# Fitting a nanobody to ribosomal protein bS6

The target, small ribosomal subunit protein bS6 from Actinomycetota: MRNYELVVIFDPTLEEEALEKELSKITSLIEKEKCIVSNVDKWGIRRLAYPIKKQESGYYVVIYFEGNKDIISELDRINKINDKILRHLIVKSDES

The starting nanobody: EVQLVESGGGLVQAGGSLRLSCVASGIISYRDILAWYRQPPGNERDWVATIHGDYTEYADSVKGRFTVSRDNAKNTLYLQMNSLEPEDTATYYCWDVKDEIWGQGTLVTVSS

Modelled complex:
């Protein structure tokens, strides 16, 4: 298993309850696949570099996790089809 | 308090190159999301490039000419600017996405 960061940028108009529901789906999937969520860091509303789905801002969450190629593929698939997610990015973290 | 300080700006002829630096007073880590923006005279700030880990992304207008990088040992973000054109004239800022902190800016003037 390797360390990863998942940056998820949510629709900024989501109510907090809806946001927590969507976030819980992601973290539960990671844990269901026997991977480890190390930290969930909610940054909140931030400016986007460019408009996405006509939004000028988004709600940033960074999820730190340990996983493998299988969970990476599954996270990529589910986040692409989720209309409440403006953009996501998964990057490999270096261990320090 | 984290501060960002840009440097390396100046006057350059079209076709030339410059390397901008952004030094952080705090520690820059591989996990930070850092960006370059620029503000042409009389205009709003436009996004130029973003770096996160090994991931980089560029505005279409600078793709292939500009390269963003960082040296974590020196707490420094770089922007290598090649094939400069007069429309690249702007004050360049670095930006920390998480902390929402701008630097003071460094002026780049590209003469024809």
């Amino acid at each position: 298993m390797r360390n990863y960061e998942l940056v998820v940028i949510f629709d900024p108009t989501l109510e907090e309850e809806a946001l927590e529901k969507e976030l819980s789906k992601i973290t539960s999937l990671i844990e269901k696949e026997k991977c480890i969520v190390s930290n969930v860091d909610k940054w909140g509303i931030r400016r986007l570099a460019y408009p996405i789905k006509k939004q000028e801002s988004g709600y940033y969450v960074v999820i730190y996790f340990e996983g493998n190629k299988d969970i990476i593929s599954e996270l990529d698939r589910i986040n692409k089809i989720n209309d409440k997610i403006l953009r996501h990015l998964i990057v490999k973290s270096d261990e320090s | 308090e984290v501060q960002l300080v840009e440097s390396g700006g100046g006057l350059v002829q079209a076709g030339g190159s410059l390397r901008l630096s952004c030094v952080a007073s705090g520690i820059i880590s591989y996990r930070d999301i850092l960006a370059w923006y620029r503000q042409p005279p009389g205009n709003e700030r436009d996004w130029v490039a973003t770096i996160h880990g090994d991931y980089t992304e560029y505005a279409d207008s600078v793709k292939g000419r500009f390269t963003v990088s960082r040296d974590n040992a020196k707490n420094t973000l770089y922007l290598q600017m090649n094939s400069l054109e007069p429309e690249d004239t702007a004050t360049y800022y670095c930006w920390d996405v998480k902390d929402e902190i701008w630097g003071q800016g460094t002026l780049v003037t590209v003469s024809s």

The site spans the target's strands, including Glu5, Val7, Trp43, Arg46, Arg87, Leu89 and Val91, and a loop carrying Ala49 and Tyr50. Numbering is sequential along each chain, with no antibody scheme applied.

Every structure here is computed, and every statement about binding is inferred from those models without measurement. Each variant mutates the best design so far, initially the starting nanobody, and is compared with it.

## The loops around target Trp43, Arg46 and Arg87

Problem: What happens when CDR3's Val97 is mutated to Ala?

Solution: The variant is a far poorer predicted binder, with no reliable pose. Val97 rests against target Trp43, Arg46 and Tyr60, and alanine is probably too small to fill that space.

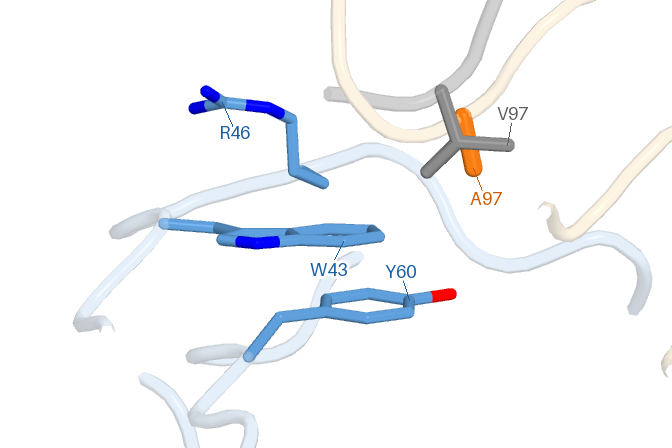
Val97 to Ala near target Trp43, Arg46 and Tyr60, with the old side chain gray, the new one orange and target residues blue. These views use one predicted model apiece and draw its polar contacts as dashes; some don't hold up in repeat predictions, and the text doesn't count them.

Problem: How does Val97 to Ala fare alongside Arg31 to Asn in CDR1?

Solution: The pair is expected to reduce affinity. Ala97 keeps its backbone hydrogen bond to target Arg46 but loses valine's packing. Asn31 replaces a salt bridge to target Glu5 with hydrogen bonds to Glu5 and the target's Lys92 backbone. The loss is smaller than with Ala97 alone, suggesting partial compensation.

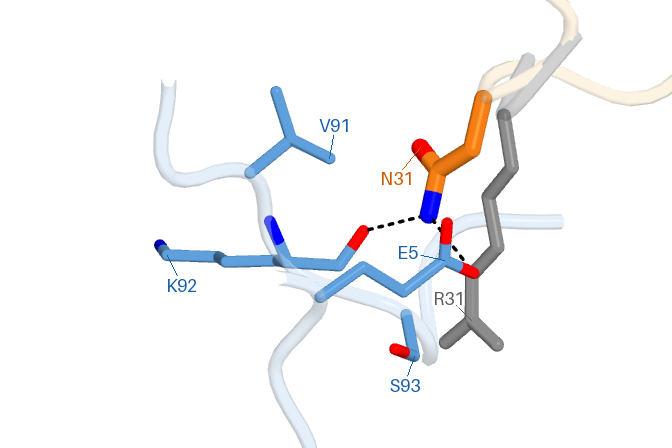
Arg31 to Asn near target Glu5 and Lys92, with the old binder laid onto the new pose.

Problem: What does Tyr55 to Leu do in CDR2?

Solution: It is predicted to diminish binding, and the pose becomes uncertain. Tyr55 hydrogen-bonds to target Arg87 and lies against target Leu89. Leucine is hydrophobic but may fit less well than a flat ring.

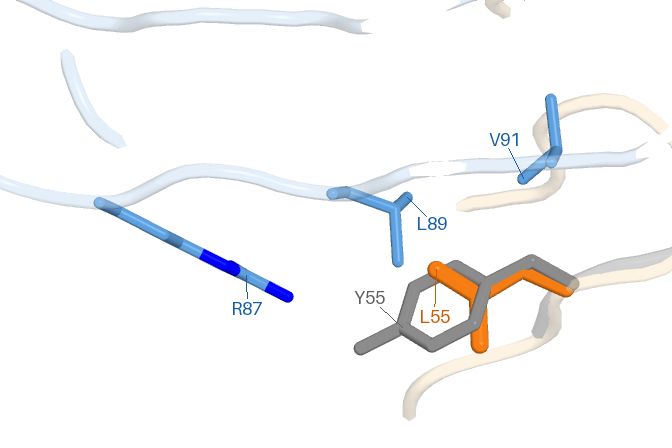
Tyr55 to Leu near target Arg87 and Leu89, overlaid on the earlier pose.

Problem: What follows from Glu100 to Tyr in CDR3?

Solution: Affinity is expected to fall sharply. Glu100 lies along target Arg46 and forms a salt bridge with it. The variant has no dependable pose, but a bulky ring may suit this spot less than a flexible polar chain.

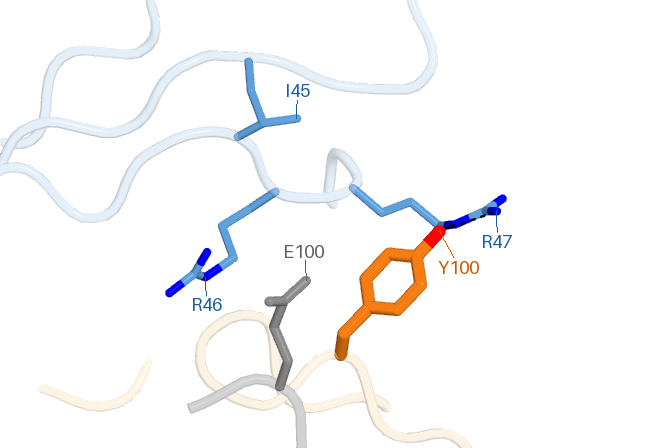
Glu100 to Tyr near target Ile45, Arg46 and Arg47.

Problem: How do Glu57 to Arg in CDR2 and Lys98 to Tyr in CDR3 fare together?

Solution: They make a much poorer predicted binder that docks unreliably. Glu57 pairs with target Arg87, which arginine would likely repel. Tyrosine cannot reproduce Lys98's salt bridge to target Asp41. Either mutation could be responsible.

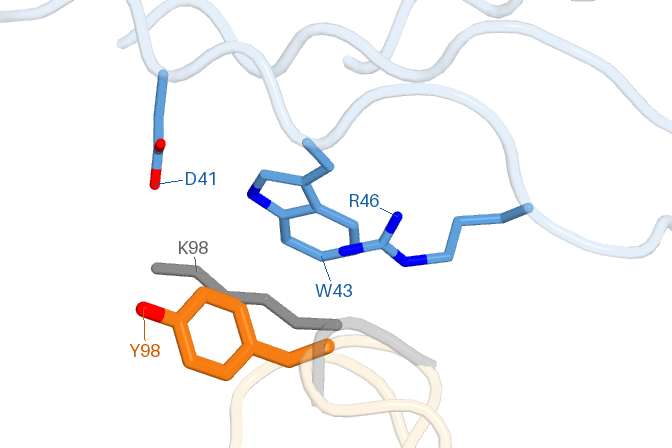
Lys98 to Tyr near target Asp41, Trp43 and Arg46, overlaid on the earlier pose.

Problem: What about Glu57 to Thr alone?

Solution: This is expected to reduce affinity and leaves the pose in doubt. Besides pairing with target Arg87, Glu57 touches and hydrogen-bonds to target Tyr50. Short, neutral threonine probably cannot serve both partners.

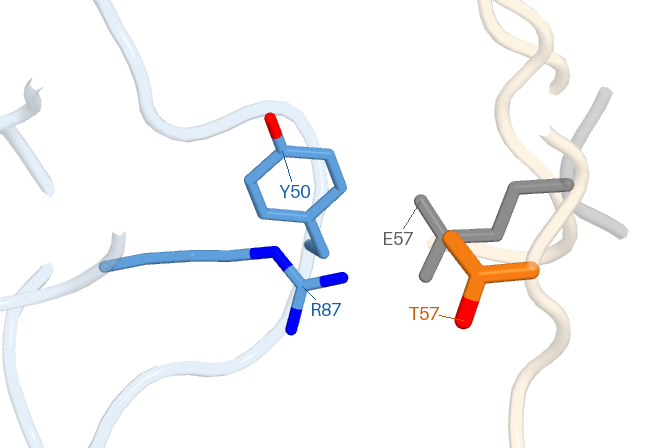
Glu57 to Thr near target Tyr50 and Arg87.

Problem: And Glu57 to Ile?

Solution: Again the variant is a poorer predicted binder with an uncertain pose. Isoleucine could lean on target Tyr50, but its side chain can form neither of glutamate's polar bonds.

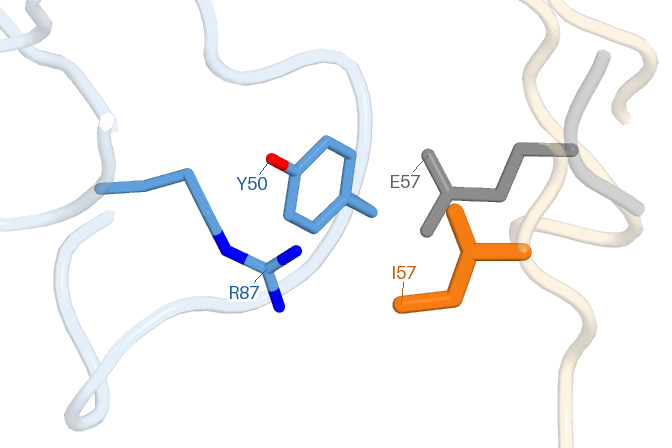
Glu57 to Ile near target Tyr50 and Arg87.

## The CDR1 edge and the central contacts

Problem: What is the effect of Tyr30 to His in CDR1?

Solution: Predicted binding is essentially unchanged, so Tyr30 stays. Tyrosine only grazes target Lys92 and Ser93. Histidine hydrogen-bonds to that lysine's backbone and touches the serine, contacts that apparently add little at this edge.

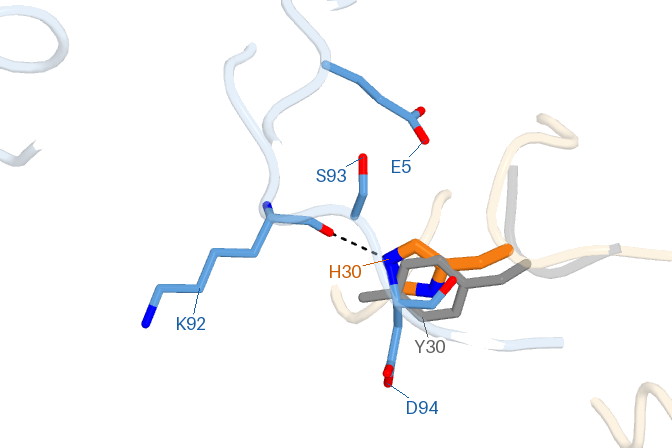
Tyr30 to His near target Glu5, Lys92 and Ser93.

Problem: What do Glu57 to Pro and Glu100 to Asp do together?

Solution: They are predicted to diminish binding greatly, and no trustworthy pose emerges. Proline removes the charge facing target Arg87 and constrains the backbone. Aspartate keeps the charge facing target Arg46 but has less reach. Their effects cannot be separated.

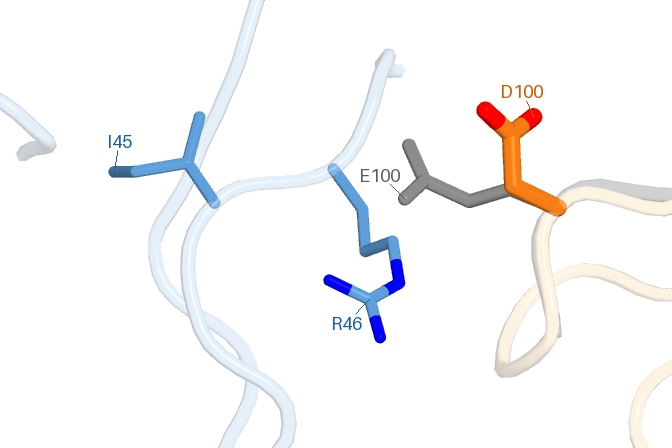
Glu100 to Asp near target Ile45 and Arg46, overlaid on the earlier pose.

Problem: How does Val97 to Asn compare?

Solution: A far poorer predicted binder results, without a settled pose. Asparagine is near valine's size but polar. Taken with alanine, this suggests that target Trp43 and Tyr60 favor a neighbor both hydrophobic and large enough.

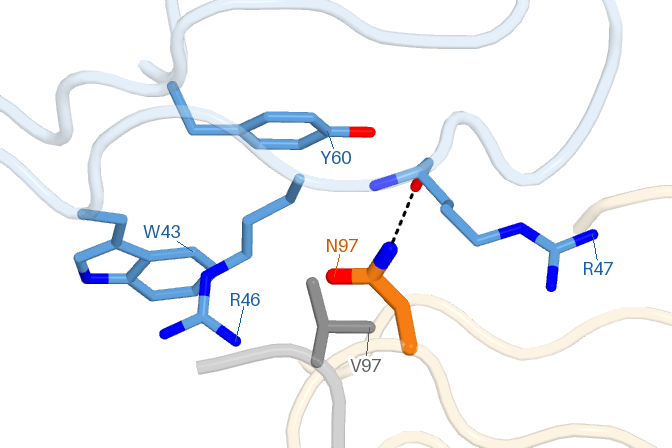
Val97 to Asn near target Trp43, Arg46 and Tyr60.

Problem: What if Tyr30 to His accompanies Tyr55 to Pro?

Solution: The combination is expected to reduce affinity steeply, and its pose is unreliable. His30 alone is neutral, so suspicion falls on Pro55, which removes the aromatic ring from target Leu89 and may distort CDR2.

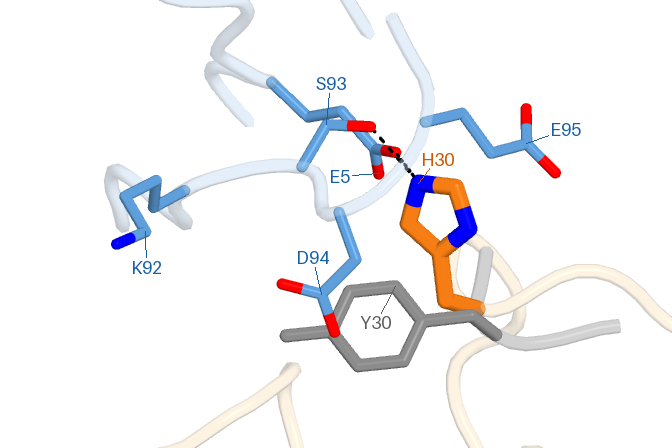
Tyr30 to His near target Glu5, Lys92 and Ser93.

Problem: What does Glu100 to Leu do?

Solution: It is predicted to diminish binding severely, with no convincing pose. Leucine approximates glutamate's size but lacks a polar tip, which the charged target Arg46 seems to prefer.

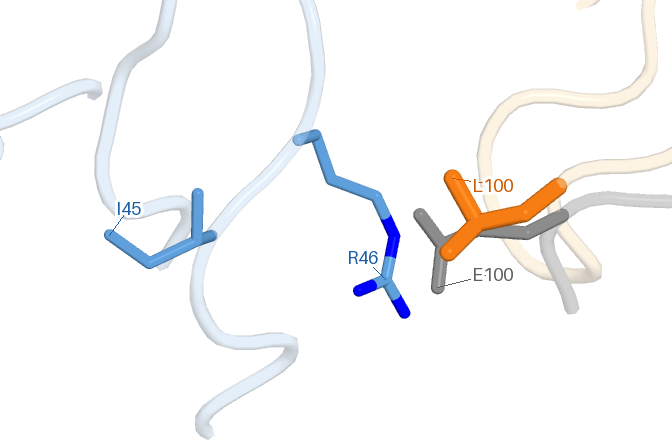
Glu100 to Leu near target Ile45 and Arg46.

Problem: How do Tyr30 to Leu and Glu57 to Asp fare?

Solution: The variant is a poorer predicted binder, its placement uncertain. Aspartate may be too short to reach both target Tyr50 and Arg87, although losing Tyr30's ring at the edge could also contribute.

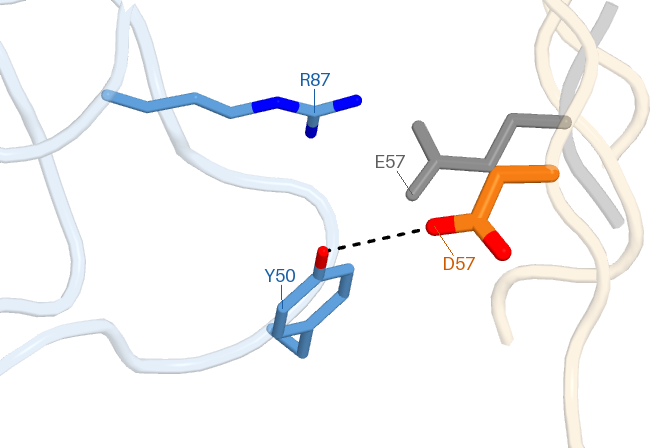
Glu57 to Asp near target Tyr50 and Arg87.

## The strand surface around target Val7 and Leu89

Problem: What happens with His52 to Phe in CDR2?

Solution: This mutation is expected to enhance affinity and is carried forward. His52 hydrogen-bonds to target Glu5 and touches target Val91. Phenylalanine gives up the bond but nestles against target Val7, Leu89 and Val91. Covering this hydrophobic patch apparently outweighs the polar contact.

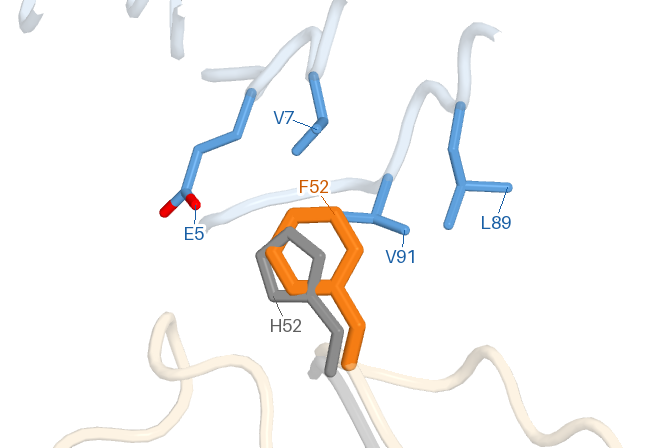
His52 to Phe near target Glu5, Val7, Leu89 and Val91.

Problem: With Phe52 in place, what does Tyr55 to Glu do?

Solution: It is predicted to diminish binding. Glu55 forms a salt bridge with target Arg87 but abandons target Leu89. The pose shifts, separating binder Ile33 from target Trp43 and binder Phe52 from target Val91. The new charge pair seems not to repay the lost packing.

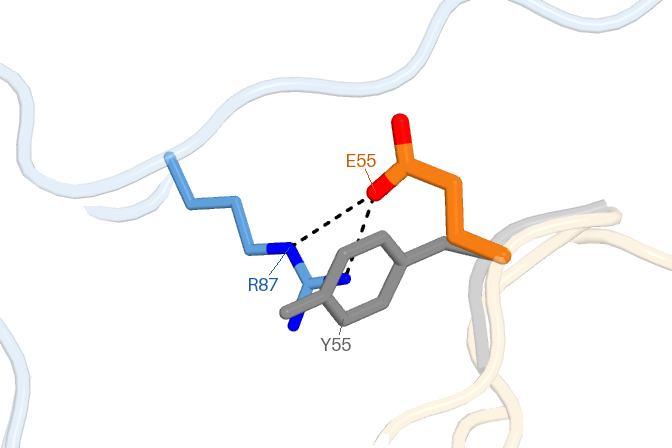
Tyr55 to Glu near target Arg87, with the old binder laid onto the new pose.

Problem: What comes of Ile33 to Leu in CDR1?

Solution: The variant is a better predicted binder and becomes the best design so far. Leu33 keeps isoleucine's contacts with target Trp43 and Tyr60 but releases target Val7. Binder Tyr30 now touches that valine and hydrogen-bonds to target Glu5, while binder Arg31 loses its salt bridge there. Leucine's different branching may let CDR1 settle more favorably.

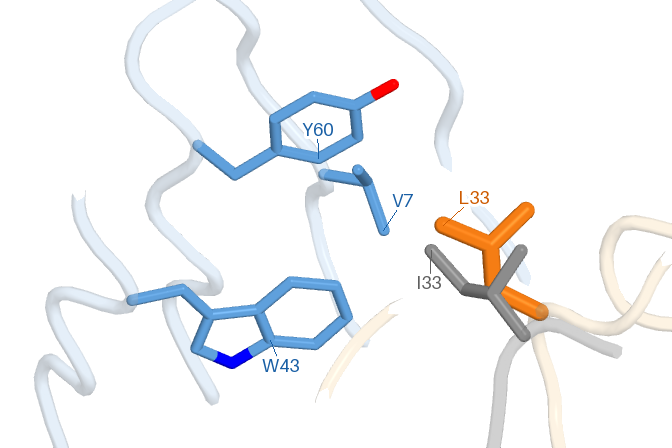
Ile33 to Leu near target Val7, Trp43 and Tyr60.

Problem: How do Tyr55 to Phe and Glu100 to Gln fare together?

Solution: Expected affinity holds about level, and neither is kept. Phe55 still covers target Leu89 without bonding to target Arg87. Gln100 still lies along target Arg46 without a salt bridge. Unless opposing effects cancel, the ring matters more than the hydroxyl at 55, and a neutral polar chain suffices at 100.

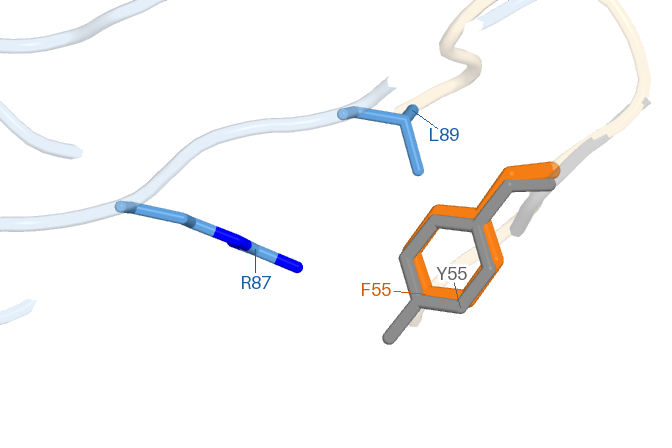
Tyr55 to Phe near target Arg87 and Leu89.

Problem: What do Ile28 to Leu and Leu34 to Met do in CDR1?

Solution: Together they are predicted to boost binding, and both are kept. Neither position touches the target consistently, before or after, so direct contacts offer no explanation. Binder Phe52 gains contact with target Glu5, Val7 and Val91, while binder Tyr30 leaves Val7. This suggests an indirect adjustment, attributable to neither mutation alone.

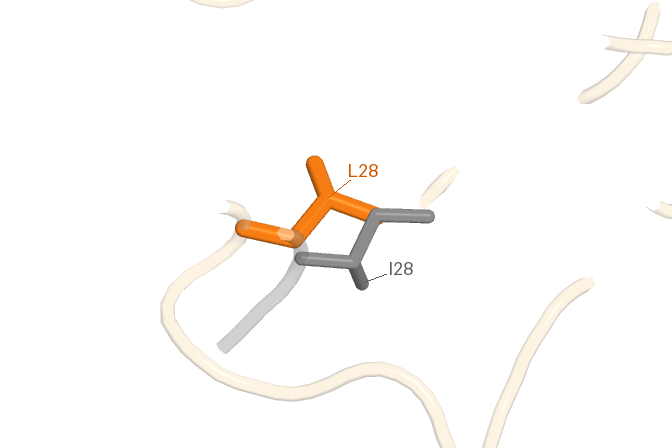
Ile28 to Leu, with no target residue close enough to be drawn.

## What this target wants

The best design overall carries Leu28, Leu33, Met34 and Phe52. It is a far better predicted binder than the start, with a confidently modelled interface.

Its sequence: EVQLVESGGGLVQAGGSLRLSCVASGILSYRDLMAWYRQPPGNERDWVATIFGDYTEYADSVKGRFTVSRDNAKNTLYLQMNSLEPEDTATYYCWDVKDEIWGQGTLVTVSS

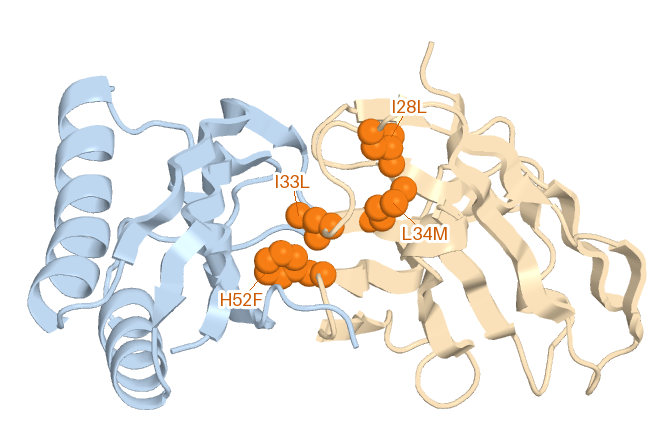
The final complex, with the target pale blue, the binder pale orange and side chains that differ from the start as orange spheres.

The predictions favor hydrophobic coverage of the strands: binder Phe52 on target Val7, Leu89 and Val91, binder Leu33 and Val97 on target Trp43 and Tyr60, and an aromatic ring at binder position 55 on target Leu89. Framework Trp47 meets target Ala49 and Tyr50, though it is never varied.

Around that core, the models favor binder Glu57 spanning target Tyr50 and Arg87, and a long polar side chain at binder position 100 beside target Arg46. Binder Lys98 pairs with target Asp41 but is never tested alone. In the final design, binder Tyr30 hydrogen-bonds to target Glu5, where nearby binder Asp32 presents a possibly unfavorable like charge.

The predictions argue against shrinking Val97 or making it polar, removing the aromatic ring at 55, replacing Glu57, and putting leucine or tyrosine at 100.